An antibody Fv against a GIY-YIG domain protein

The starting design is an antibody Fv that lies along a strand of its target, a GIY-YIG domain-containing protein from unclassified Chloroflexota, and reaches the helices on either side. All structures and binding effects described here are computed predictions, not measurements.

Target sequence: MQFFVYILLNPDNRFYIGQTSDLQLRLQRHNEGKVISTKSRRPWKLVYSEQFDTRSEAISRERQLKRLKSKKALQALVAQ

Starting design: VH: EVQLVESGGGLVQPGGSLRLSCAASEFTFSDYQMSWVRQAPGKGLEWVSVINVVGSAFYADSVKGRFTISRDNSKNTLYLQMNSLRAEDTGVYYCARNYLTNFDYWGQGTLVTVSS VL: DIQMTQSPSSLSASVGDRVTITCQASQDVYKFLNWYQQKPGKAPKLLIFDASKLHTGVPSRFSASGSGTDFTFTISSLQPEDIATYYCHQNNYLSGTFGQGTRLEIK

Co-folded model of the target and the binder:
């Protein structure tokens, strides 16, 4: 079973970082307004993801990415 | 100016294999996600695969299990290993640099012909 | 997969004409719709991203609009160097899908 860390971008250049076992379903839930933290800033597109063999690896990586305080650091990761 | 130069195309029989290379220059290759996009003769564009800066790869359904994208950042080179080739894989294969899932720079392409 | 359908498949126009190409998505792609130009014998080039934003260095005669499933690309005054095939492209999920293309010729 594969696990993912992902980064979303909205038209106002805001980023969202999450983890999931199903990238396509999770993106759909964000855009359907079923995720409270992203509902008000829809729509979202998937701009970056990483694959992992375990959930604990994905959670650890998600925490690392969320510690990046600067938008510039996230832009560098997604090649901007 | 960003430069991307593909190589490794050629004529191959169905079921065969081919490895494409893309030499990158005039930008920091390791900072960018990279893609392959193909175009069948007289047809439109089809995204094939992407690899991100940490080596995670994603594929179009039409090539999953047959193609493998990879990169060597020390050589500024992107690769596409194509196995179990089919006639419908025939086309020009472009190396493209990703910019937030758009393709802002492209190579000139390399022709792959899968024919008996 | 999200299917992208362009209209017309081809057209001829005169220098100075206003040219309009449309793109329809089979599902909502929000504003994540882009336009590429491919001149004969050349690689594609990004013109417009996020439905309406011009890529760096693109002449102002190019514009686009739309959201959801219906999108429009316009050349306000056609120039001889605009001979090309134009593609729409959605990138909501992964690197997305392209339309079938619109071939533009100059009379």
């Amino acid at each position: 079973m594969q696990f993912f860390v992902y980064i979303l971008l909205n038209p106002d250049n805001r980023f969202y970082i999450g983890q999931t076992s199903d990238l396509q379903l999770r993106l759909q839930r964000h855009n359907e307004g079923k995720v409270i933290s992203t509902k008000s800033r829809r729509p979202w597109k998937l701009v970056y993801s990483e694959q992992f063999d375990t959930r604990s690896e994905a959670i650890s990586r998600e925490r690392q990415l969320k510690r990046l305080k600067s938008k510039k650091a996230l832009q560098a990761l997604v090649a901007q | 100016e960003v430069q991307l130069v593909e190589s490794g195309g050629g004529l191959v029989q169905p079921g065969g294999s081919l490895r494409l290379s893309c030499a990158a220059s005039e930008f920091t290759f390791s900072d960018y996600q990279m893609s392959w996009v193909r175009q069948a003769p007289g047809k439109g564009l089809e995204w094939v695969s992407v690899i991100n800066v940490v080596g995670s790869a994603f594929y179009a359904d039409s090539v999953k299990g047959r193609f493998t994208i990879s990169r060597d950042n020390s050589k500024n080179t992107l690769y596409l290993q194509m196995n179990s080739l089919r006639a419908e894989d025939t086309g020009v294969y472009y190396c493209a640099r990703n910019y937030l899932t758009n393709f802002d720079y492209w190579g000139q392409g390399t022709l792959v012909t899968v024919s008996s | 997969d999200i299917q992208m359908t362009q209209s017309p498949s081809s057209l001829s126009a005169s220098v100075g004409d206003r040219v309009t190409i449309t793109c329809q998505a089979s599902q909502d792609v929000y504003k994540f719709l882009n336009w590429y130009q491919q001149k004969p014998g050349k690689a594609p080039k990004l013109l417009i991203f996020d439905a309406s934003k011009l890529h760096t260095g693109v002449p102002s005669r190019f514009s686009a609009s739309g959201s959801g499933t219906d999108f429009t690309f316009t050349i306000s005054s056609l120039q001889p160097e605009d001979i090309a095939t134009y593609y729409c492209h959605q990138n909501n999920y992964l690197s997305g899908t392209f339309g079938q293309g619109t071939r533009l010729e100059i009379k």

Numbering is sequential along each chain, and residues without a VH or VL label belong to the target. VL Asn92 and VH Leu100, Gln33 and Asn52 hydrogen-bond to the target backbone at Lys45, Leu46, Val47 and Ser49. VL Phe32 covers the loop leading into this strand, and VL Asp50 forms a salt bridge with target Lys45. Each step modifies the working design, the best so far, and is kept only if it scores above it.

Step 1. The replacements are VH Gln33Glu and VL Phe32Leu. The glutamine hydrogen-bonds to the target Val47 backbone, while the phenylalanine lies against Pro11, Pro43, Trp44 and Lys45. The variant scores far below the starting design and has no reliable pose. Glutamate cannot donate a hydrogen bond as glutamine does, and leucine lacks a flat ring, so either could be responsible.

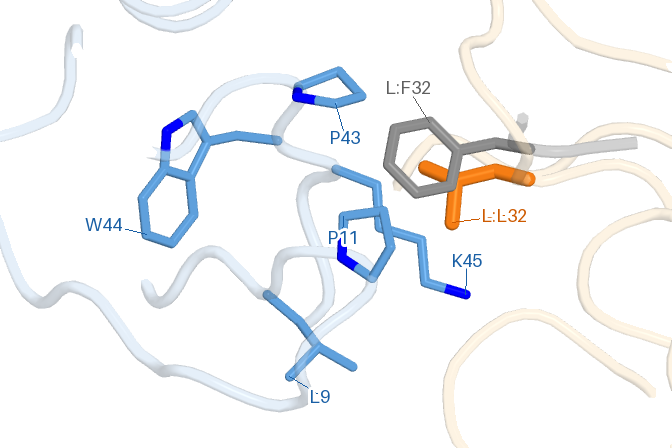
VL Phe32Leu overlaid on the earlier pose, with the old side chain gray, the new one orange, and target residues including Pro11, Pro43 and Trp44 blue. Only one of the repeated predictions is pictured each time, with dashes for its possible hydrogen bonds; the discussion ignores those that don't recur across predictions.

Step 2. VH Phe58Gly removes a ring from target Phe4, Ser49 and Gln51, and VL Asn92Trp enlarges a residue paired backbone to backbone with Leu46. This scores above the starting design and becomes the working design. The tryptophan keeps that pairing, contacts Leu27, Gln28 and Lys45, and hydrogen-bonds to the Trp44 backbone. The glycine makes no lasting contact, and VH Gln33 shifts from target Val47 to Val78. The added VL packing plausibly outweighs what VH gives up.

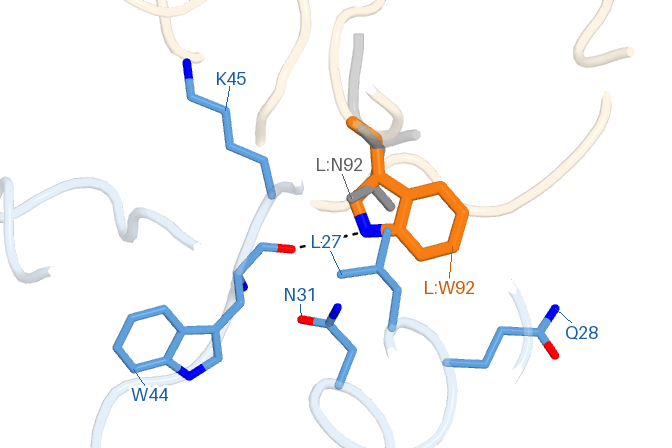
VL Asn92Trp beside target Leu27, Gln28, Trp44 and Lys45.

Step 3. VH Asn52Gln lengthens a residue that now grazes target Tyr48 and Leu77, and VL Tyr93His alters one resting on Leu23, Gln24 and Leu46. The pair scores far below the working design and cannot be placed with confidence. A smaller, more polar histidine may suit those leucines poorly, though the longer amide could also interfere.

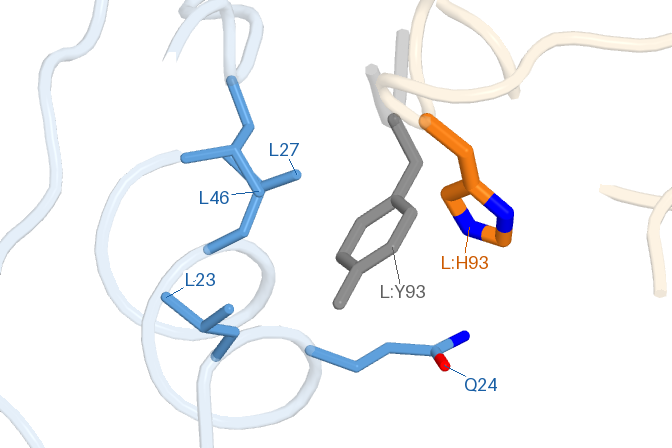
VL Tyr93His overlaid on the earlier pose, with target Leu23, Gln24, Leu27 and Leu46.

Step 4. VH Thr101Gly strips away a side chain touching target Val47, while VL Phe32Tyr adds a hydroxyl to the ring by Pro11 and Pro43. The result scores below the working design. The tyrosine hydrogen-bonds to the Pro43 backbone but leaves Pro11, and the glycine no longer reaches Val47. The new bond apparently does not repay the lost packing.

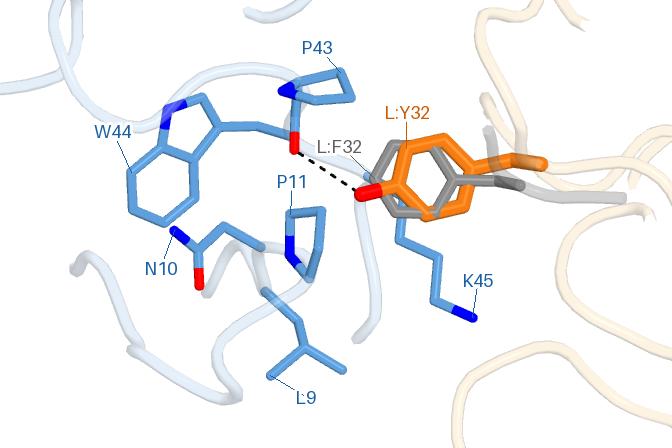
VL Phe32Tyr among target Pro11, Pro43, Trp44 and Lys45.

Step 5. VH Asn98His changes a residue that only brushes target Ala79, and VL Lys31Gly one with no persistent contact. Together they score far below the working design. Neither new residue engages the target, but VL Tyr30 loses Pro43, VL Phe32 loses Pro11, and VH Gln33 stops packing against Val78. The effect looks indirect, perhaps because a flexible glycine loosens the aromatic residues flanking it.

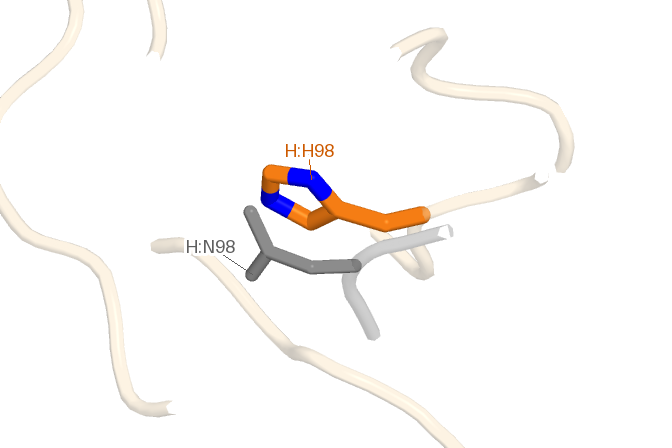
VH Asn98His, with no target residue near enough to draw.

Step 6. VH Tyr32Gln, at a light contact with target Gln80, comes with VL Phe32Ile, at the patch formed by Pro11, Pro43, Trp44 and Lys45. The variant scores far below the working design, and its placement is uncertain. Branched isoleucine probably fits against the prolines less well than a ring, although the VH replacement may share the cost.

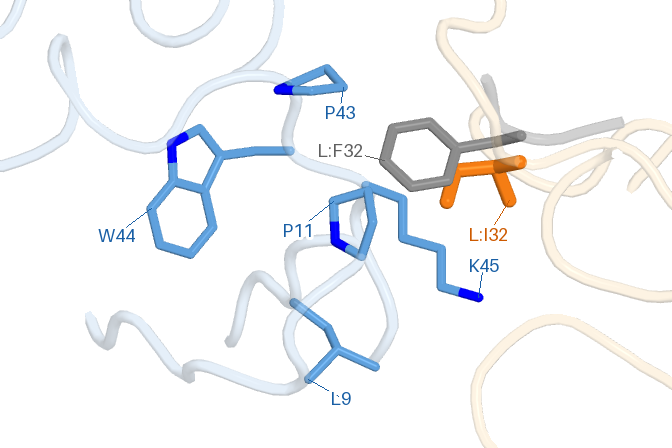
VL Phe32Ile overlaid on the earlier pose, with target Pro11, Pro43, Trp44 and Lys45.

Step 7. Next come VH Leu100Arg and VL Tyr30Phe. The leucine touches target Leu9 and bonds through its backbone to Lys45, while the tyrosine lies on Asn31 and Pro43. This combination scores far below the working design, with no dependable pose. A long, charged side chain at a nonpolar contact seems the likelier problem, but the lost hydroxyl is not tested separately.

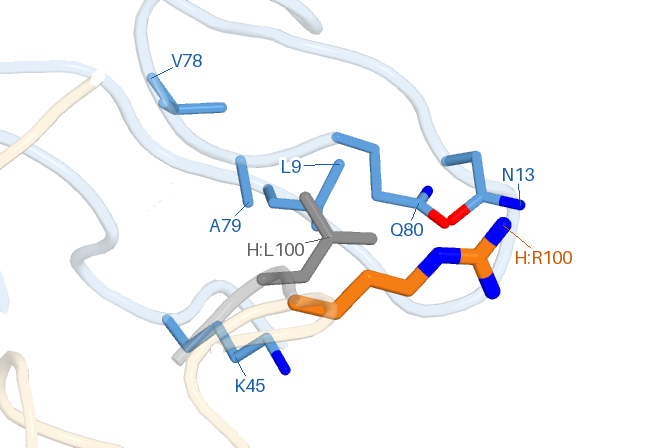
VH Leu100Arg near target Leu9, Lys45, Val78 and Ala79.

Step 8. VH Leu100Val shortens the side chain at target Leu9. With it, VL Leu94Arg replaces a leucine that pairs with the Leu46 backbone and lies along Leu46, Val47 and Tyr48. The variant scores far below the working design, and no clear binding mode emerges. Valine may fall short of Leu9, and arginine may be ill suited to the hydrophobic strand.

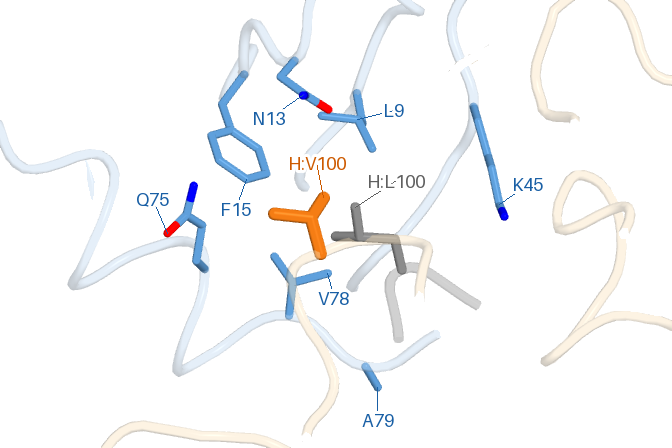
VH Leu100Val near target Leu9, Phe15, Lys45 and Val78.

Step 9. The same leucines, at target Leu9 and along the strand, are changed by VH Leu100Phe and VL Leu94Lys. The result scores far below the working design and its pose is unresolved. Phenylalanine stays hydrophobic but may be too bulky, while lysine again brings charge to a nonpolar surface.

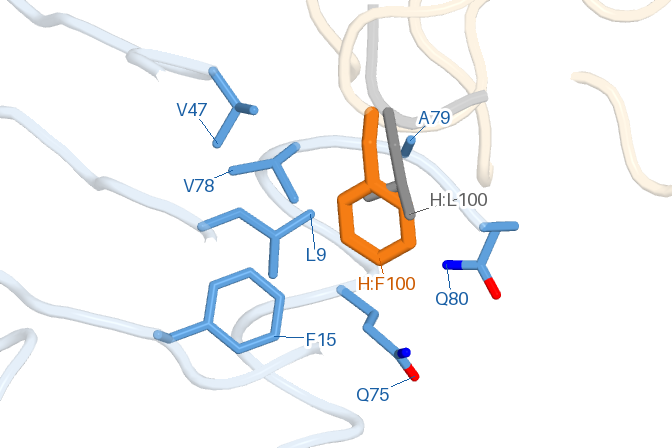
VH Leu100Phe overlaid on the earlier pose, with target Leu9, Phe15, Val47 and Val78.

Step 10. VH Gly58Phe restores the original ring where glycine has no stable contact, and VH Asn98Asp puts a charge at a glancing contact with target Ala79. This scores above the working design, and both are carried forward. The ring returns to Phe4, Ser49 and Gln51, VH Gln33 and Asn52 regain their bonds to the strand, and VH Val54 meets target Glu50 again. Reseating VH probably helps, though the aspartate, without steady contacts of its own, could contribute indirectly.

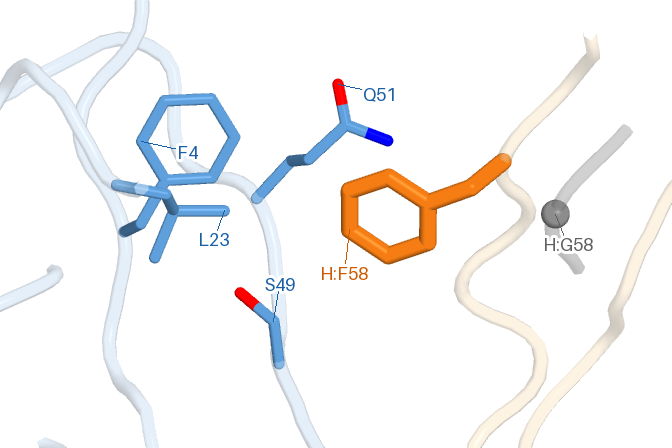
VH Gly58Phe beside target Phe4, Ser49 and Gln51.

Step 11. VL Phe32Gln alone substitutes an amide for the ring on target Pro11, Pro43, Trp44 and Lys45. It scores far below the working design. The glutamine retains only Lys45, while VH Leu100 loses Leu9 and VH Gln33 and Thr101 lose Val47. The ring therefore seems to position both chains, consistent with steps 1 and 6.

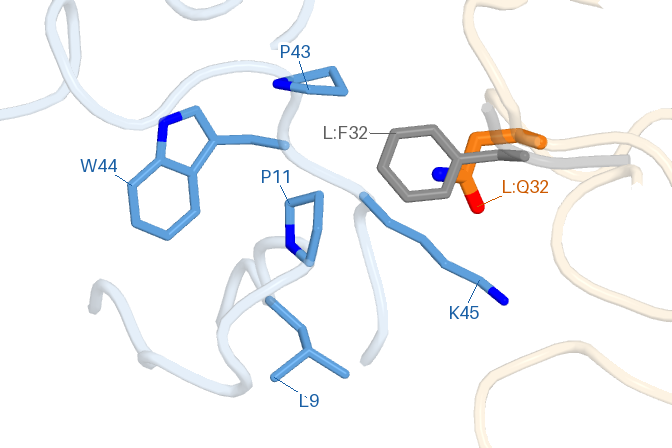
VL Phe32Gln with target Pro11, Pro43, Trp44 and Lys45.

Step 12. VL Asp50Arg reverses a charge now in slight contact with target Pro11 and Lys45, and VL Asn91Ser trims another marginal neighbour of that lysine. The pair scores far below the working design, without a trustworthy pose. Repulsion between the arginine and Lys45 is a reasonable guess.

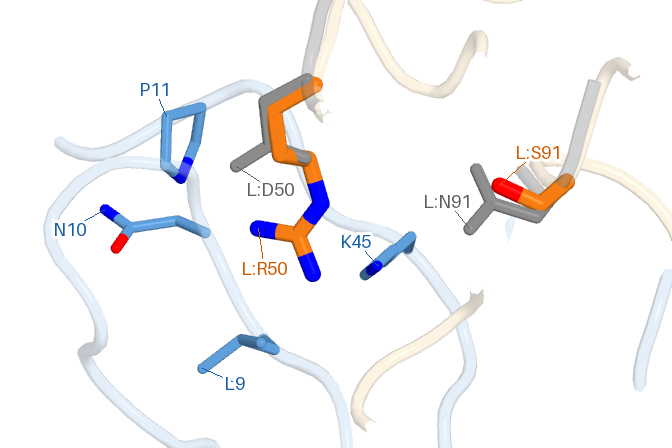
VL Asp50Arg and Asn91Ser overlaid on the earlier pose, with target Pro11 and Lys45.

Step 13. VL Trp92Leu replaces the indole that rests on target Leu27 and Gln28 and hydrogen-bonds to the Trp44 backbone. It scores above the working design and is kept. Leucine gives up Gln28 and Trp44 but holds Leu27 and the backbone pairing with Leu46, and VL Leu94 recovers its own backbone bond to Leu46. The smaller side chain may let the loop settle more closely onto the strand.

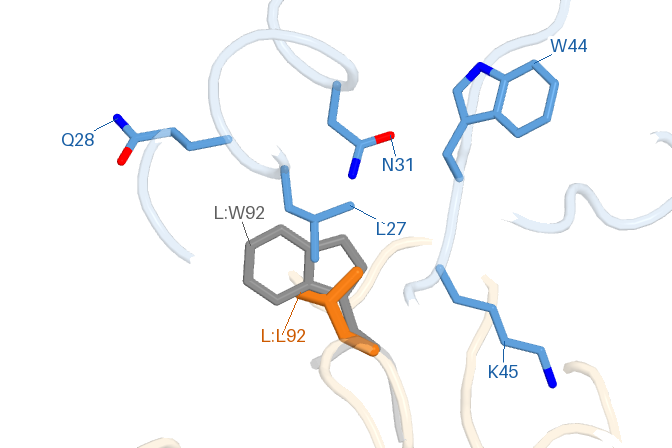
VL Trp92Leu beside target Leu27, Gln28 and Trp44.

Step 14. VL Tyr30Ser shrinks the residue spanning target Asn31 and Pro43. The variant scores below the working design. Serine still touches Pro43 but misses Asn31, and a new contact between VH Leu100 and target Ala79 does not appear to make up for the ring's reach.

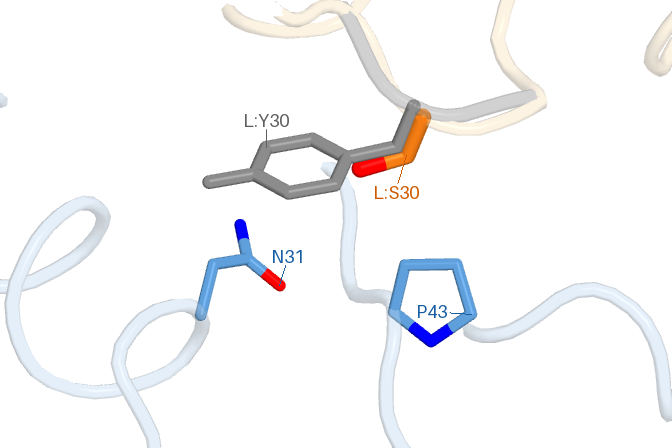
VL Tyr30Ser with target Asn31 and Pro43.

Step 15. VH Tyr32Thr alters a residue skimming target Gln80, while VH Thr101Trp replaces one that hydrogen-bonds to Lys45 and touches Val47. Together they score below the working design. The new threonine has no stable contact. The tryptophan lies on Val47 and bonds to its backbone, but the Lys45 bond goes, as do those from VH Gln33, Asn52 and Tyr99. Its bulk may displace the neighbouring loops.

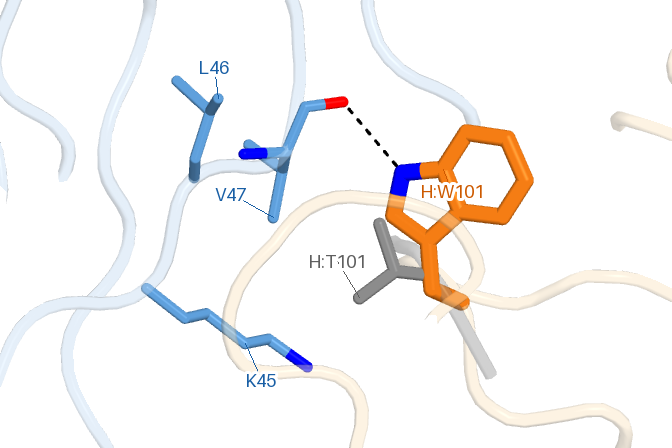
VH Thr101Trp beside target Lys45, Leu46 and Val47.

Step 16. VL Phe32Tyr returns at the target's proline patch, now with VL Leu94Trp, where leucine contacts Leu46 and Tyr48 and pairs with the strand. This scores below the working design. Tyrosine again trades Pro11 for a bond to Pro43, and VL Lys53 loses its bond to the Pro11 backbone. The tryptophan merely grazes Leu23 and Leu46 and forfeits the pairing, suggesting that it is too large here.

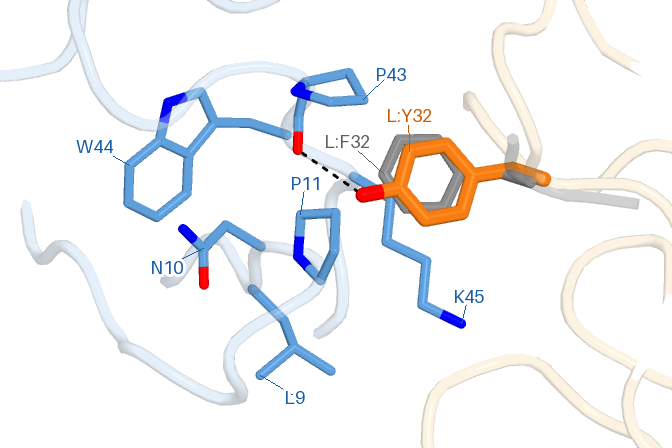
VL Phe32Tyr near target Asn10, Pro11, Pro43 and Trp44.

Step 17. VH Thr101Ala cuts back the side chain touching target Lys45 and Val47, and VH Asn102Arg changes a residue at the fringe of Lys45. The result scores below the working design. Alanine holds neither contact, and the arginine puts positive charge close to the lysine. Both may be unfavourable, even though VL Asp50 regains its salt bridge to Lys45.

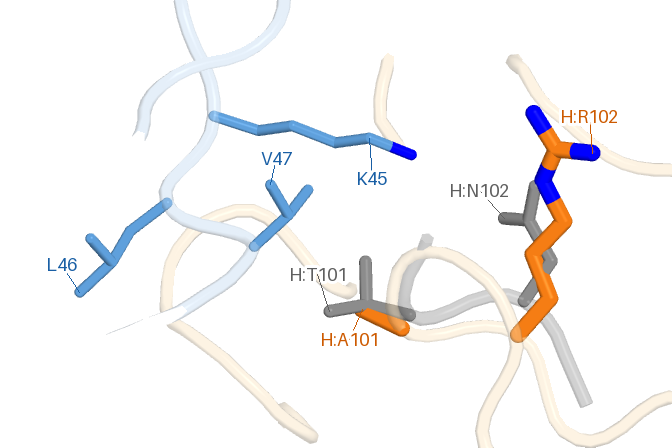
VH Thr101Ala and Asn102Arg with target Lys45, Leu46 and Val47.

The best design is the one from step 13, which scores far above the start and has a confidently predicted interface. With VH Phe58 restored, its only net replacements are VH Asn98Asp and VL Asn92Leu.

Final design: VH: EVQLVESGGGLVQPGGSLRLSCAASEFTFSDYQMSWVRQAPGKGLEWVSVINVVGSAFYADSVKGRFTISRDNSKNTLYLQMNSLRAEDTGVYYCARDYLTNFDYWGQGTLVTVSS VL: DIQMTQSPSSLSASVGDRVTITCQASQDVYKFLNWYQQKPGKAPKLLIFDASKLHTGVPSRFSASGSGTDFTFTISSLQPEDIATYYCHQNLYLSGTFGQGTRLEIK

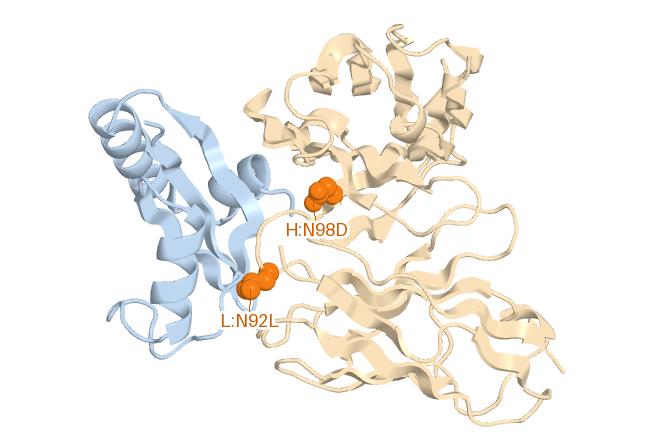
The final complex, with the target pale blue, the binder pale orange, and side chains that differ from the start as orange spheres.

The predictions favor a binder that hydrogen-bonds along the target strand from Lys45 to Ser49 and surrounds those bonds with closely fitting nonpolar groups. VH Gln33, Asn52 and Thr101 supply polar side chains, while VL Leu92, VL Leu94 and VH Leu100 combine backbone bonds with medium-sized hydrophobic side chains. Single replacements give the clearest preferences: leucine over tryptophan at VL 92, phenylalanine over glutamine at VL 32, and tyrosine over serine at VL 30. Paired replacements suggest, less firmly, keeping the rings of VL Tyr93 and VH Phe58, and leaving VL Phe32 aromatic and without a hydroxyl. They also argue against positive charge near target Lys45 or at VL 94 and VH 100, and against bulky rings at VL 94 and VH 101, where added size comes with lost hydrogen bonds to the strand.